# Mutating an antibody Fv against a bacterial M48 family peptidase

The starting design was an antibody Fv modelled against a bacterial M48 family peptidase, possibly just one domain of it. All structures and binding effects here were computed, not measured, and may be mistaken.

Target: MARRKRQRRTVYIGEQRWKITRARLRGIYGDCNYATRTIRLHGGLRGVDLLDTLIHELIHARWPDLSEDAVVEFSETLSAVLDAEGFRHAEDQEE

Starting design: VH: EVQLVESGGGVVQPGGSLRLSCAASGFTFYLAEMSWIRQAPGKGLEWVSGINGNGGTIYYRDSVKGRFTISRDNSRKTLYLQMNSLRAEDTAVYYCARANKFSMMIFVFAYWGQGTTVTVSS VL: DIVMTQTPLSLPVTPGEPASISCRSNQDLVLSNGNNGLEWYLQKPGQSPRLLIYKASNRRSGVPDRFSGSGAGTDFTLRISRVEAEDVGVYYCMQSFEIPPTFGQGTKVDIK

Here is the predicted structure of the unmutated complex.
């Protein structure tokens, strides 16, 4: 049975529902909208760049008061560890 | 503890070549977008070239396209700029810069090296 | 390429007084999220540039709160509420909206 293309997910962050979606974005890789509780990821992101961007925005969604330097540092660490452990996005496995 | 250390600058005649290196430490290099930015004597800053983490996406300013080649060796945590067909107008201090994904923006340069000087003179 | 124009190009200041630098672009810098792709850097004498402000108004962690950025679209301002001797140097705006990123000409801030 054919399924709709998965471009949106709903997750809980800090006991609130958030949406994660792919979008056409100009000048940014992703963003975090607290009013709509929506994370947007650039539709062209692949591989570890997608992983890093997703983690970056998840951290912002959970802890909006963390400095940008702290978010970048932790996101990079987590992305590197998960990449080294072989975690891959499902779309990347089709390559 | 992020460090970027440029090297390879020097004096060269017009038409000559130089290869710049930037040794990186204190961050996950293969995830970082990197750029070269230059500053001519007494002048302002000018972006030259950029490269994404895996080397698959590369950008040049128009005036250096075809003459300069940006590359990276992720195992050695090193960024390179091969400069060929050098001209007097290429005389500058060359900075290595890391484009951190600040607010996931593509070109926000949060970390800079000390620079290396390239002089092209007849 | 987007042209960034700074005024003034030279700004003598008295310590303790405010200072203001204007940066204007020839194109709108509004990103997909409504923020502006505009940064401010300081290059102190003999040093590399240092990021002060990103997205027009966001101060980088560790930058003193006497620095503030404002503006939107094509017209931006960096303000120093009370200039200190350590603030001398050349201030650059840069657009991060599109490739190639481009800088203003710089504003040299000196103590008088």
């Amino acid at each position: 049975m054919a399924r709709r293309k998965r471009q949106r997910r709903t997750v809980y962050i800090g006991e609130q529902r958030w949406k994660i979606t792919r979008a056409r974005l100009r000048g940014i890789y992703g963003d975090c909208n607290y009013a709509t509780r929506t994370i947007r990821l650039h539709g062209g992101l692949r591989g570890v760049d997608l992983l890093d961007t997703l983690i970056h925005e998840l951290i912002h969604a959970r802890w909006p008061d963390l400095s940008e330097d702290a978010v970048v540092e932790f996101s990079e660490t987590l992305s590197a560890v998960l990449d080294a452990e072989g975690f891959r996005h499902a779309e990347d496995q089709e390559e | 503890e992020v460090q970027l250390v440029e090297s390879g600058g020097g004096v060269v005649q017009p038409g000559g070549s130089l290869r710049l290196s930037c040794a990186a430490s204190g961050f996950t290099f293969y995830l970082a977008e990197m750029s070269w930015i230059r500053q001519a004597p007494g002048k302002g800053l000018e972006w030259v070239s950029g490269i994404n983490g895996n080397g698959g996406t590369i950008y040049y300013r128009d005036s250096v396209k075809g003459r300069f080649t940006i590359s990276r060796d992720n195992s050695r945590k090193t960024l390179y700029l091969q400069m060929n067909s050098l001209r007097a107008e290429d005389t500058a201090v060359y900075y290595c810069a890391r484009a951190n994904k600040f607010s996931m923006m593509i070109f926000v340069f949060a970390y800079w090296g000390q620079g290396t000087t390239v002089t092209v003179s007849s | 390429d987007i042209v960034m124009t700074q005024t003034p190009l030279s700004l003598p200041v008295t310590p303790g007084e405010p200072a203001s630098i204007s940066c204007r672009s020839n194109q709108d810098l509004v990103l997909s999220n409504g923020n502006n792709g505009l940064e401010w850097y300081l290059q102190k004498p003999g040093q590399s540039p240092r990021l002060l402000i990103y997205k027009a108004s966001n101060r980088r962690s560790g930058v003193p709160d006497r620095f503030s950025g404002s503006g939107a679209g094509t017209d931006f301002t960096l303000r120093i509420s009370r200039v200190e001797a350590e603030d001398v140097g050349v201030y650059y705006c840069m657009q991060s909206f599109e490739i190639p990123p481009t800088f203003g000409q710089g504003t040299k801030v000196d103590i008088k």

Numbering runs sequentially along each chain. Binder residues carry VH or VL, and the rest belong to the target.

CDR-H3 lay between the target's loop around Y29 and its acidic helices, with VH K101 salt-bridged to D49 and D52, and VH R98 to E76. CDR-L1 ran along L25 to I28, while VL R60 paired with D69. This design was the first lead.

## Variant 1

VH E33G and VH Y111W replaced hydrogen-bond partners of Y29 and D69, respectively, and VL F97R replaced a ring resting on R26. According to the model, the set likely had little effect on binding, so the lead stayed.

Both VH positions lost their contacts, and VL R97 met R26 despite their like charges. A new backbone hydrogen bond between VH I106 and G27 may have compensated.

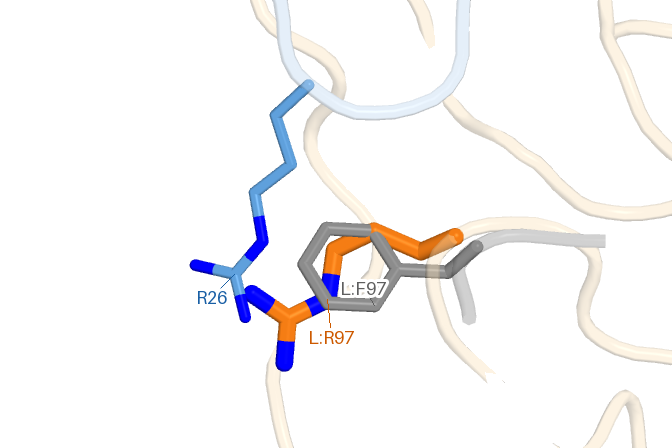
VL F97R beside R26, with the old side chain gray, the new one orange and target residues blue. Throughout, dashed lines are the polar contacts of just the one model drawn; the text follows the consensus of the predictions, so the two can differ.

## Variant 2

VH E33A shortened the side chain bonded to Y29, while VL E98Q and VL I99T changed residues with no steady target contact. The prediction was that binding stayed about as it was, and the lead was kept.

None of the new residues engaged the target, again suggesting that the VH E33 bond was dispensable.

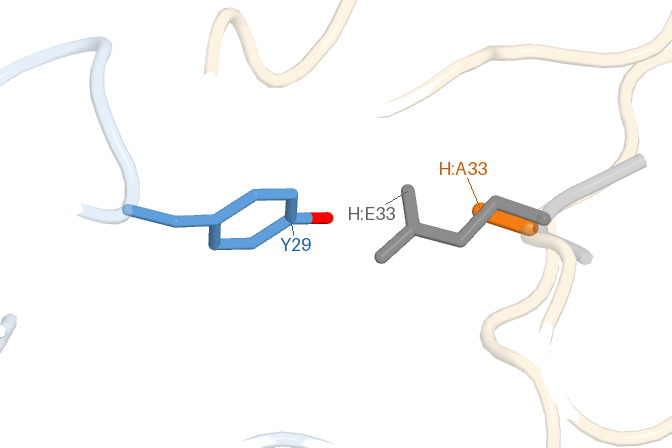
VH E33A beside Y29.

## Variant 3

VL L31M changed a leucine lying against G27 and I28. VL S32R replaced a serine that touched L25 and hydrogen-bonded to R26 and R40. Predicted association was disfavored relative to the current lead, and both were dropped.

The model could not place this variant reliably. An arginine near R26 and R40 may have been repelled, though it was never tested alone.

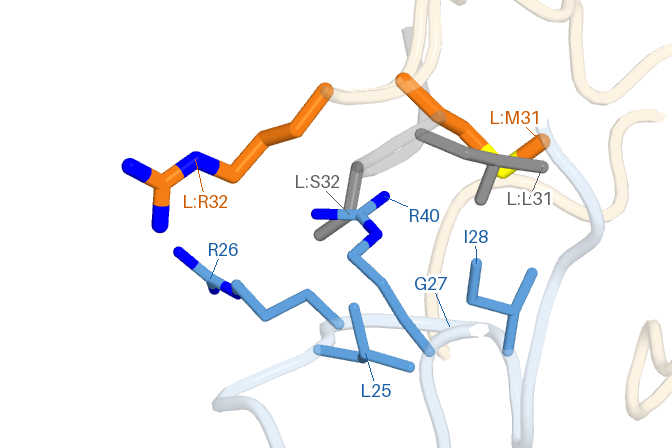
VL S32R and VL L31M with L25, R26, G27, I28 and R40.

## Variant 4

VH I106K altered a contact with G27 and Y29, while VL S32W and VL F97W enlarged two neighbors of R26. Going by the model, binding likely changed little, and the lead stood.

VH K106 kept both contacts and added a backbone bond to G27, and VL W97 stayed on R26. VL W32 lost the serine's hydrogen bonds but covered R24 to R26, perhaps an even trade.

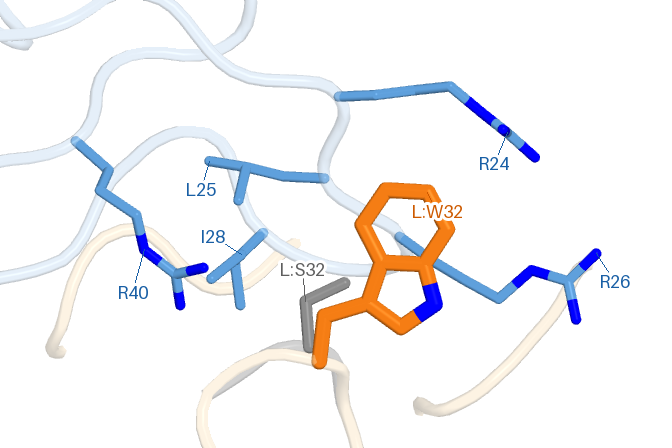
VL S32W with R24, L25, R26, I28 and R40.

## Variant 5

VH Y30H replaced the tyrosine bonded to D83, VH S103N a serine whose backbone bonded to E68, and VL L31Q the leucine on G27 and I28. Together they weakened predicted binding sharply and were discarded.

No dependable pose emerged to explain this. Histidine's shorter reach, crowding near E68 and a polar group against I28 were all possible causes.

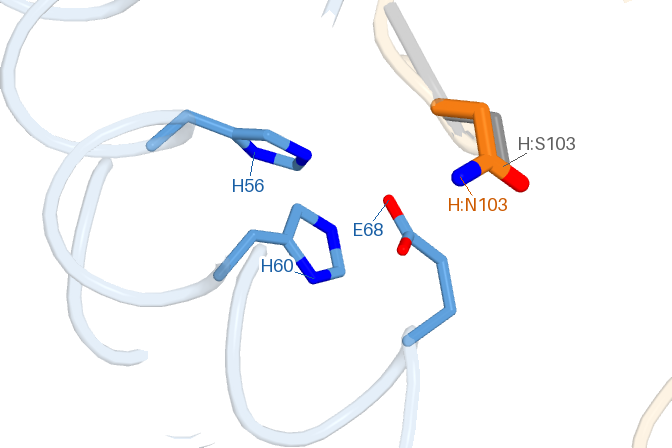
VH S103N with H56, H60 and E68.

## Variant 6

VH Y30K changed the D83 partner, VH N52P a residue without steady contact, and VL Y54W a framework ring against E68. For this binder, computed association was less favorable than for the current lead, which was retained.

Its placement was uncertain. Lysine might seem suited to an aspartate, but losing the ring, constraining CDR-H2 with proline or adding bulk near E68 could have outweighed that.

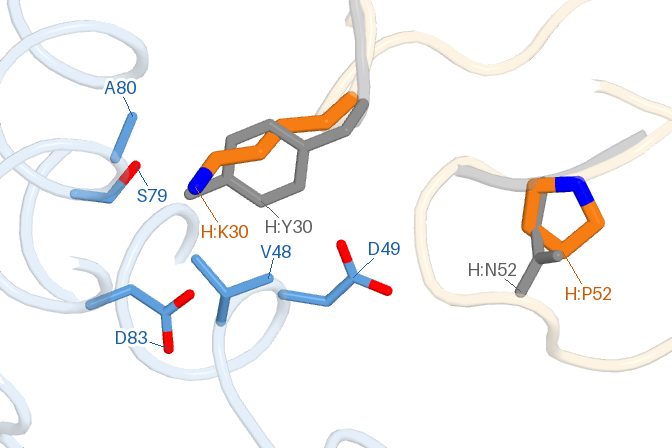
VH Y30K and VH N52P with V48, D49, S79, A80 and D83.

## Variant 7

VL L31W, VL S32E and VL N33H rewrote the stretch touching L25 to I28, D31 and R40. The model suggested no real effect on binding, so none was adopted.

VL W31 still covered G27 and I28, VL E32 formed a salt bridge with R40, and VL H33 hydrogen-bonded to the target's N33. These gains plausibly balanced the lost bonds to R26.

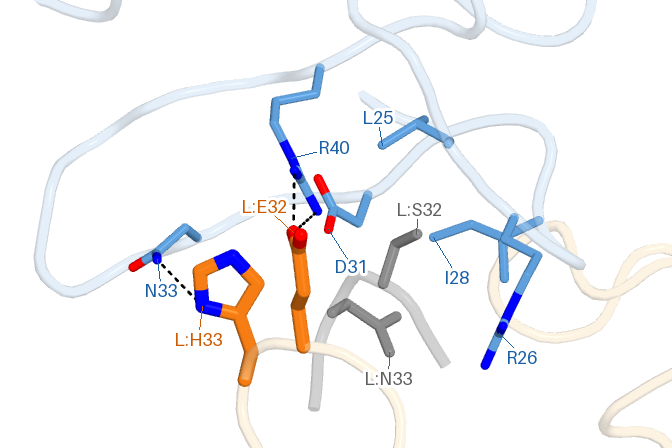
VL S32E and VL N33H with target residues L25, R26, I28, D31, N33 and R40.

## Variant 8

VH I106M changed the residue on G27 and Y29, and VL S61T a serine that only grazed S67 and D69. The pair strengthened predicted binding, and this variant became the current lead.

VH M106 kept the same partners, while VL T61 gained a hydrogen bond to D69. Either that bond or a better fit of the flexible methionine could have been responsible.

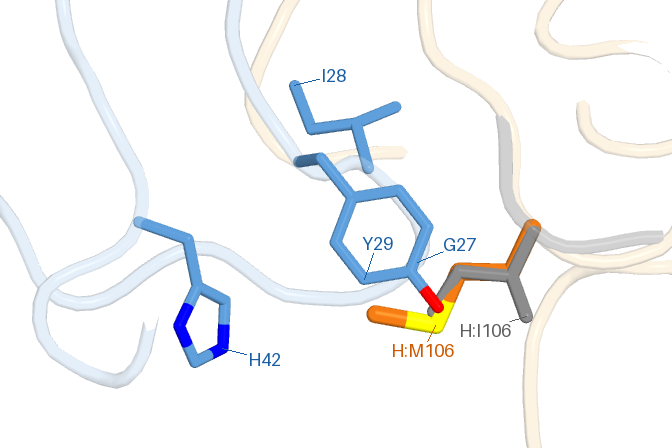
VH I106M with G27, I28, Y29 and H42.

## Variant 9

VH F102M removed a ring lying across E68, D69 and V72, and VL Y54R removed another on E68. VL S32L replaced the serine bonded to R26 and R40. Modelled association was strongly disfavored, so the current lead remained.

Without a trustworthy pose, the cause stayed unclear. Losing both rings around E68 may have cost more packing than an added positive charge could repay.

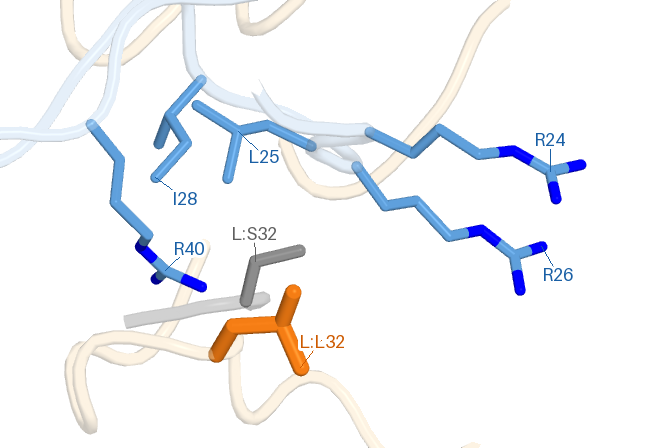
VL S32L, laid onto the earlier design's pose, with R24, L25, R26, I28 and R40.

## Variant 10

VH N100F enlarged a residue just brushing V72, VH K101M neutralized the partner of D49 and D52, and VL S32D changed the serine at R26 and R40. By the model's account, binding likely fell a long way, and the set was rejected.

VH F100 reached V72, VH M101 stayed on Y29, and VL D32 kept only a bond to the R26 backbone. The lysine's salt bridges vanished, as did contacts from VH F102 to D69 and VL L31 to G27. Losing the charge pairing was a plausible cause, though not an isolated one.

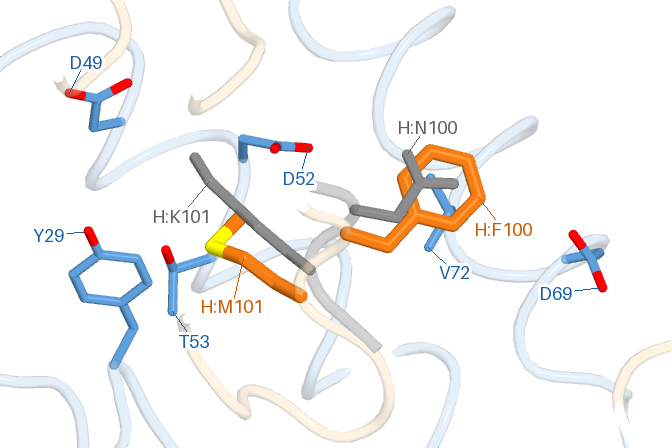
VH K101M and VH N100F with Y29, D49, D52, T53, D69 and V72.

## Variant 11

VH M104G removed a side chain nestled against Y29, G30, T53 and H56, and VH M105G one that skimmed G27 and I28. VL F97L trimmed a neighbor of R26. The computed result was stronger binding, making this the current lead.

VH G104 kept the backbone bond to Y29, and VL L97 still touched R26. VH N52 gained a hydrogen bond to D49, the VH K101 backbone gained one to H56, and VH M106 reached I28. The glycines may have let CDR-H3 settle closer.

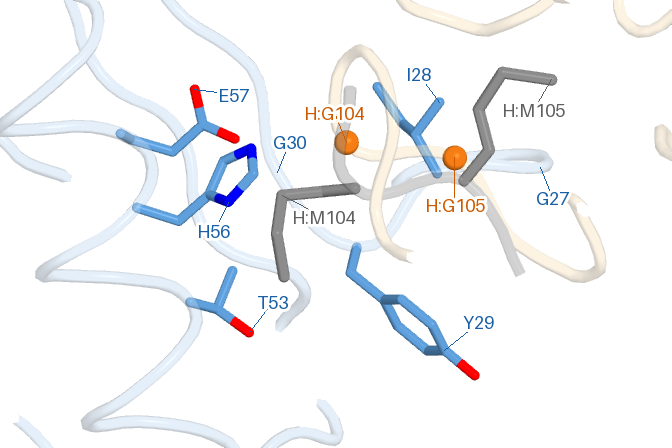
VH M104G and VH M105G with G27 to G30, T53, H56 and E57.

## Variant 12

VH E33D shortened a partner of Y29, VH G104M restored methionine where the backbone bonded to Y29, and VH G105S changed a glycine lightly touching G27 to Y29. The model indicated that binding likely diminished, so the lead was unchanged.

VH D33 still bonded to Y29, and VH S105 added nothing. The methionine regained its packing, but the new bonds to D49 and H56 disappeared, along with VH Y30's packing against D83. This fitted the idea that bulk here held the loop away.

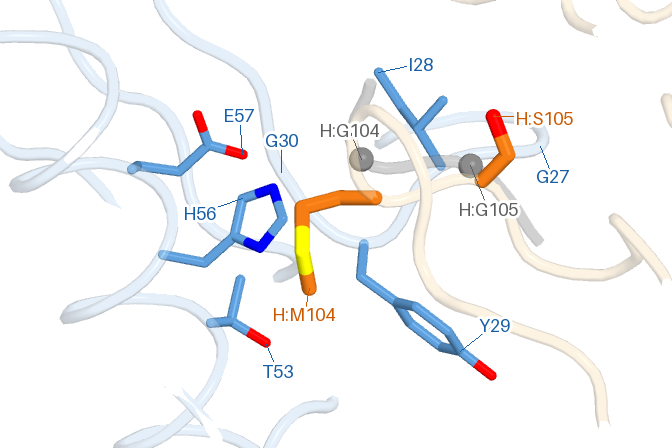
VH G104M and VH G105S with G27 to G30, T53, H56 and E57.

## Variant 13

VH N100A changed a residue now resting on V72, VH S103G a serine bonded to E68 by both backbone and side chain, and VL I99V a residue without steady contact. Predicted association was favored over the current lead, and all three were carried forward.

VH A100 kept V72, and VH G103 kept the backbone bond. VH Y111 regained its bond to D69 and VL T61 met S67, although the VH N52 bond and some packing by VH Y30 and VL S32 were lost. Smaller side chains may have eased the loop's fit, but the contacts alone did not explain the gain.

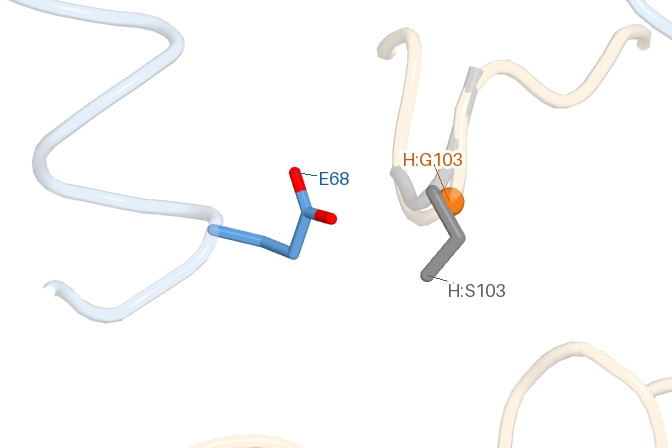
VH S103G beside E68.

## Variant 14

VH Y30D replaced the tyrosine spanning V48 and D83, VH E33Q changed a partner of Y29, and VL L31I the leucine on G27 and I28. In the model's view, these likely reduced binding, and they were not kept.

VH Q33 and VL I31 preserved their contacts, whereas VH D30 made none. Suspicion therefore fell on the aspartate, which was short and shared D83's charge.

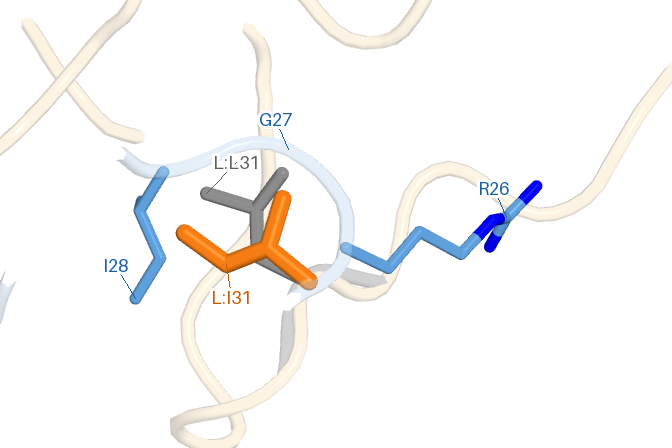
VL L31I with R26, G27 and I28.

## Variant 15

VH Y30D again replaced the partner of V48 and D83, now with VH A100S at the V72 contact and VL N33F at I28 and D31. This combination greatly weakened predicted binding, and the lead held.

All three positions lost steady contact, and the VL S32 backbone let go of R40. Disrupting three loops at once probably accounted for the size of the drop.

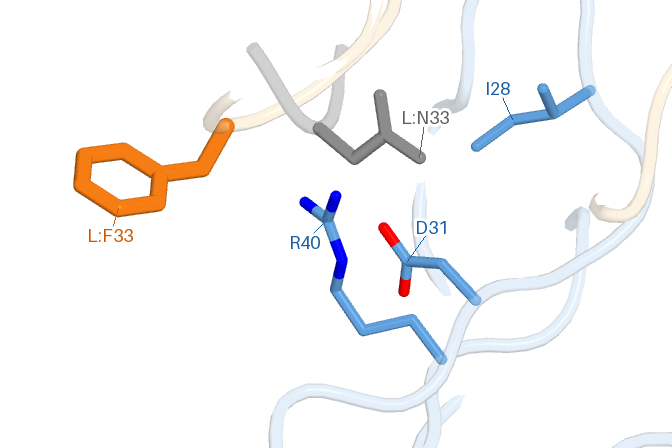
VL N33F with I28, D31 and R40.

## The resulting design and what the target favors

Variant 13 was the best overall, with predicted binding far better than at the start and a moderately confident interface. It carried VH N100A, VH S103G, VH M104G, VH M105G, VH I106M, VL S61T, VL F97L and VL I99V.

Final design: VH: EVQLVESGGGVVQPGGSLRLSCAASGFTFYLAEMSWIRQAPGKGLEWVSGINGNGGTIYYRDSVKGRFTISRDNSRKTLYLQMNSLRAEDTAVYYCARAAKFGGGMFVFAYWGQGTTVTVSS VL: DIVMTQTPLSLPVTPGEPASISCRSNQDLVLSNGNNGLEWYLQKPGQSPRLLIYKASNRRTGVPDRFSGSGAGTDFTLRISRVEAEDVGVYYCMQSLEVPPTFGQGTKVDIK

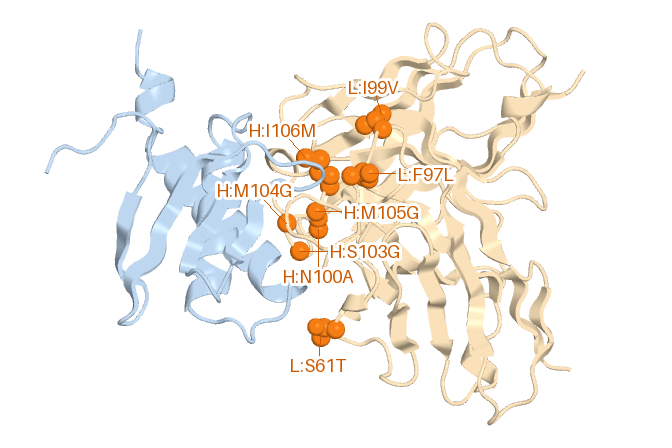
The final complex, with the target pale blue, the binder pale orange and side chains that differ from the start as orange spheres.

Mutations always came in groups, so preferences at single positions remain inferences. The predictions favored small residues at VH 100 and VH 103 to 105, with the backbone bonding to E68 and Y29. Around them, the best design kept VH F102 and VL Y54 as rings against E68, and laid VH M106 along G27 to Y29.

They also favored keeping positive charges against the acidic helices: VH K101 at D52, VH R98 at E76 and VL R60 at D69, though the arginines were never varied. On the target's loop, hydrophobic VL L31 and VL L97 with small, polar VL S32 and VL N33 fared well, while some larger replacements broke even.

The predictions argued against replacing VH Y30, since every variant that did so lost ground. They also disfavored sets that neutralized VH K101, removed the rings at E68, restored bulk at VH 104 or put arginine at VL 32, near R26 and R40.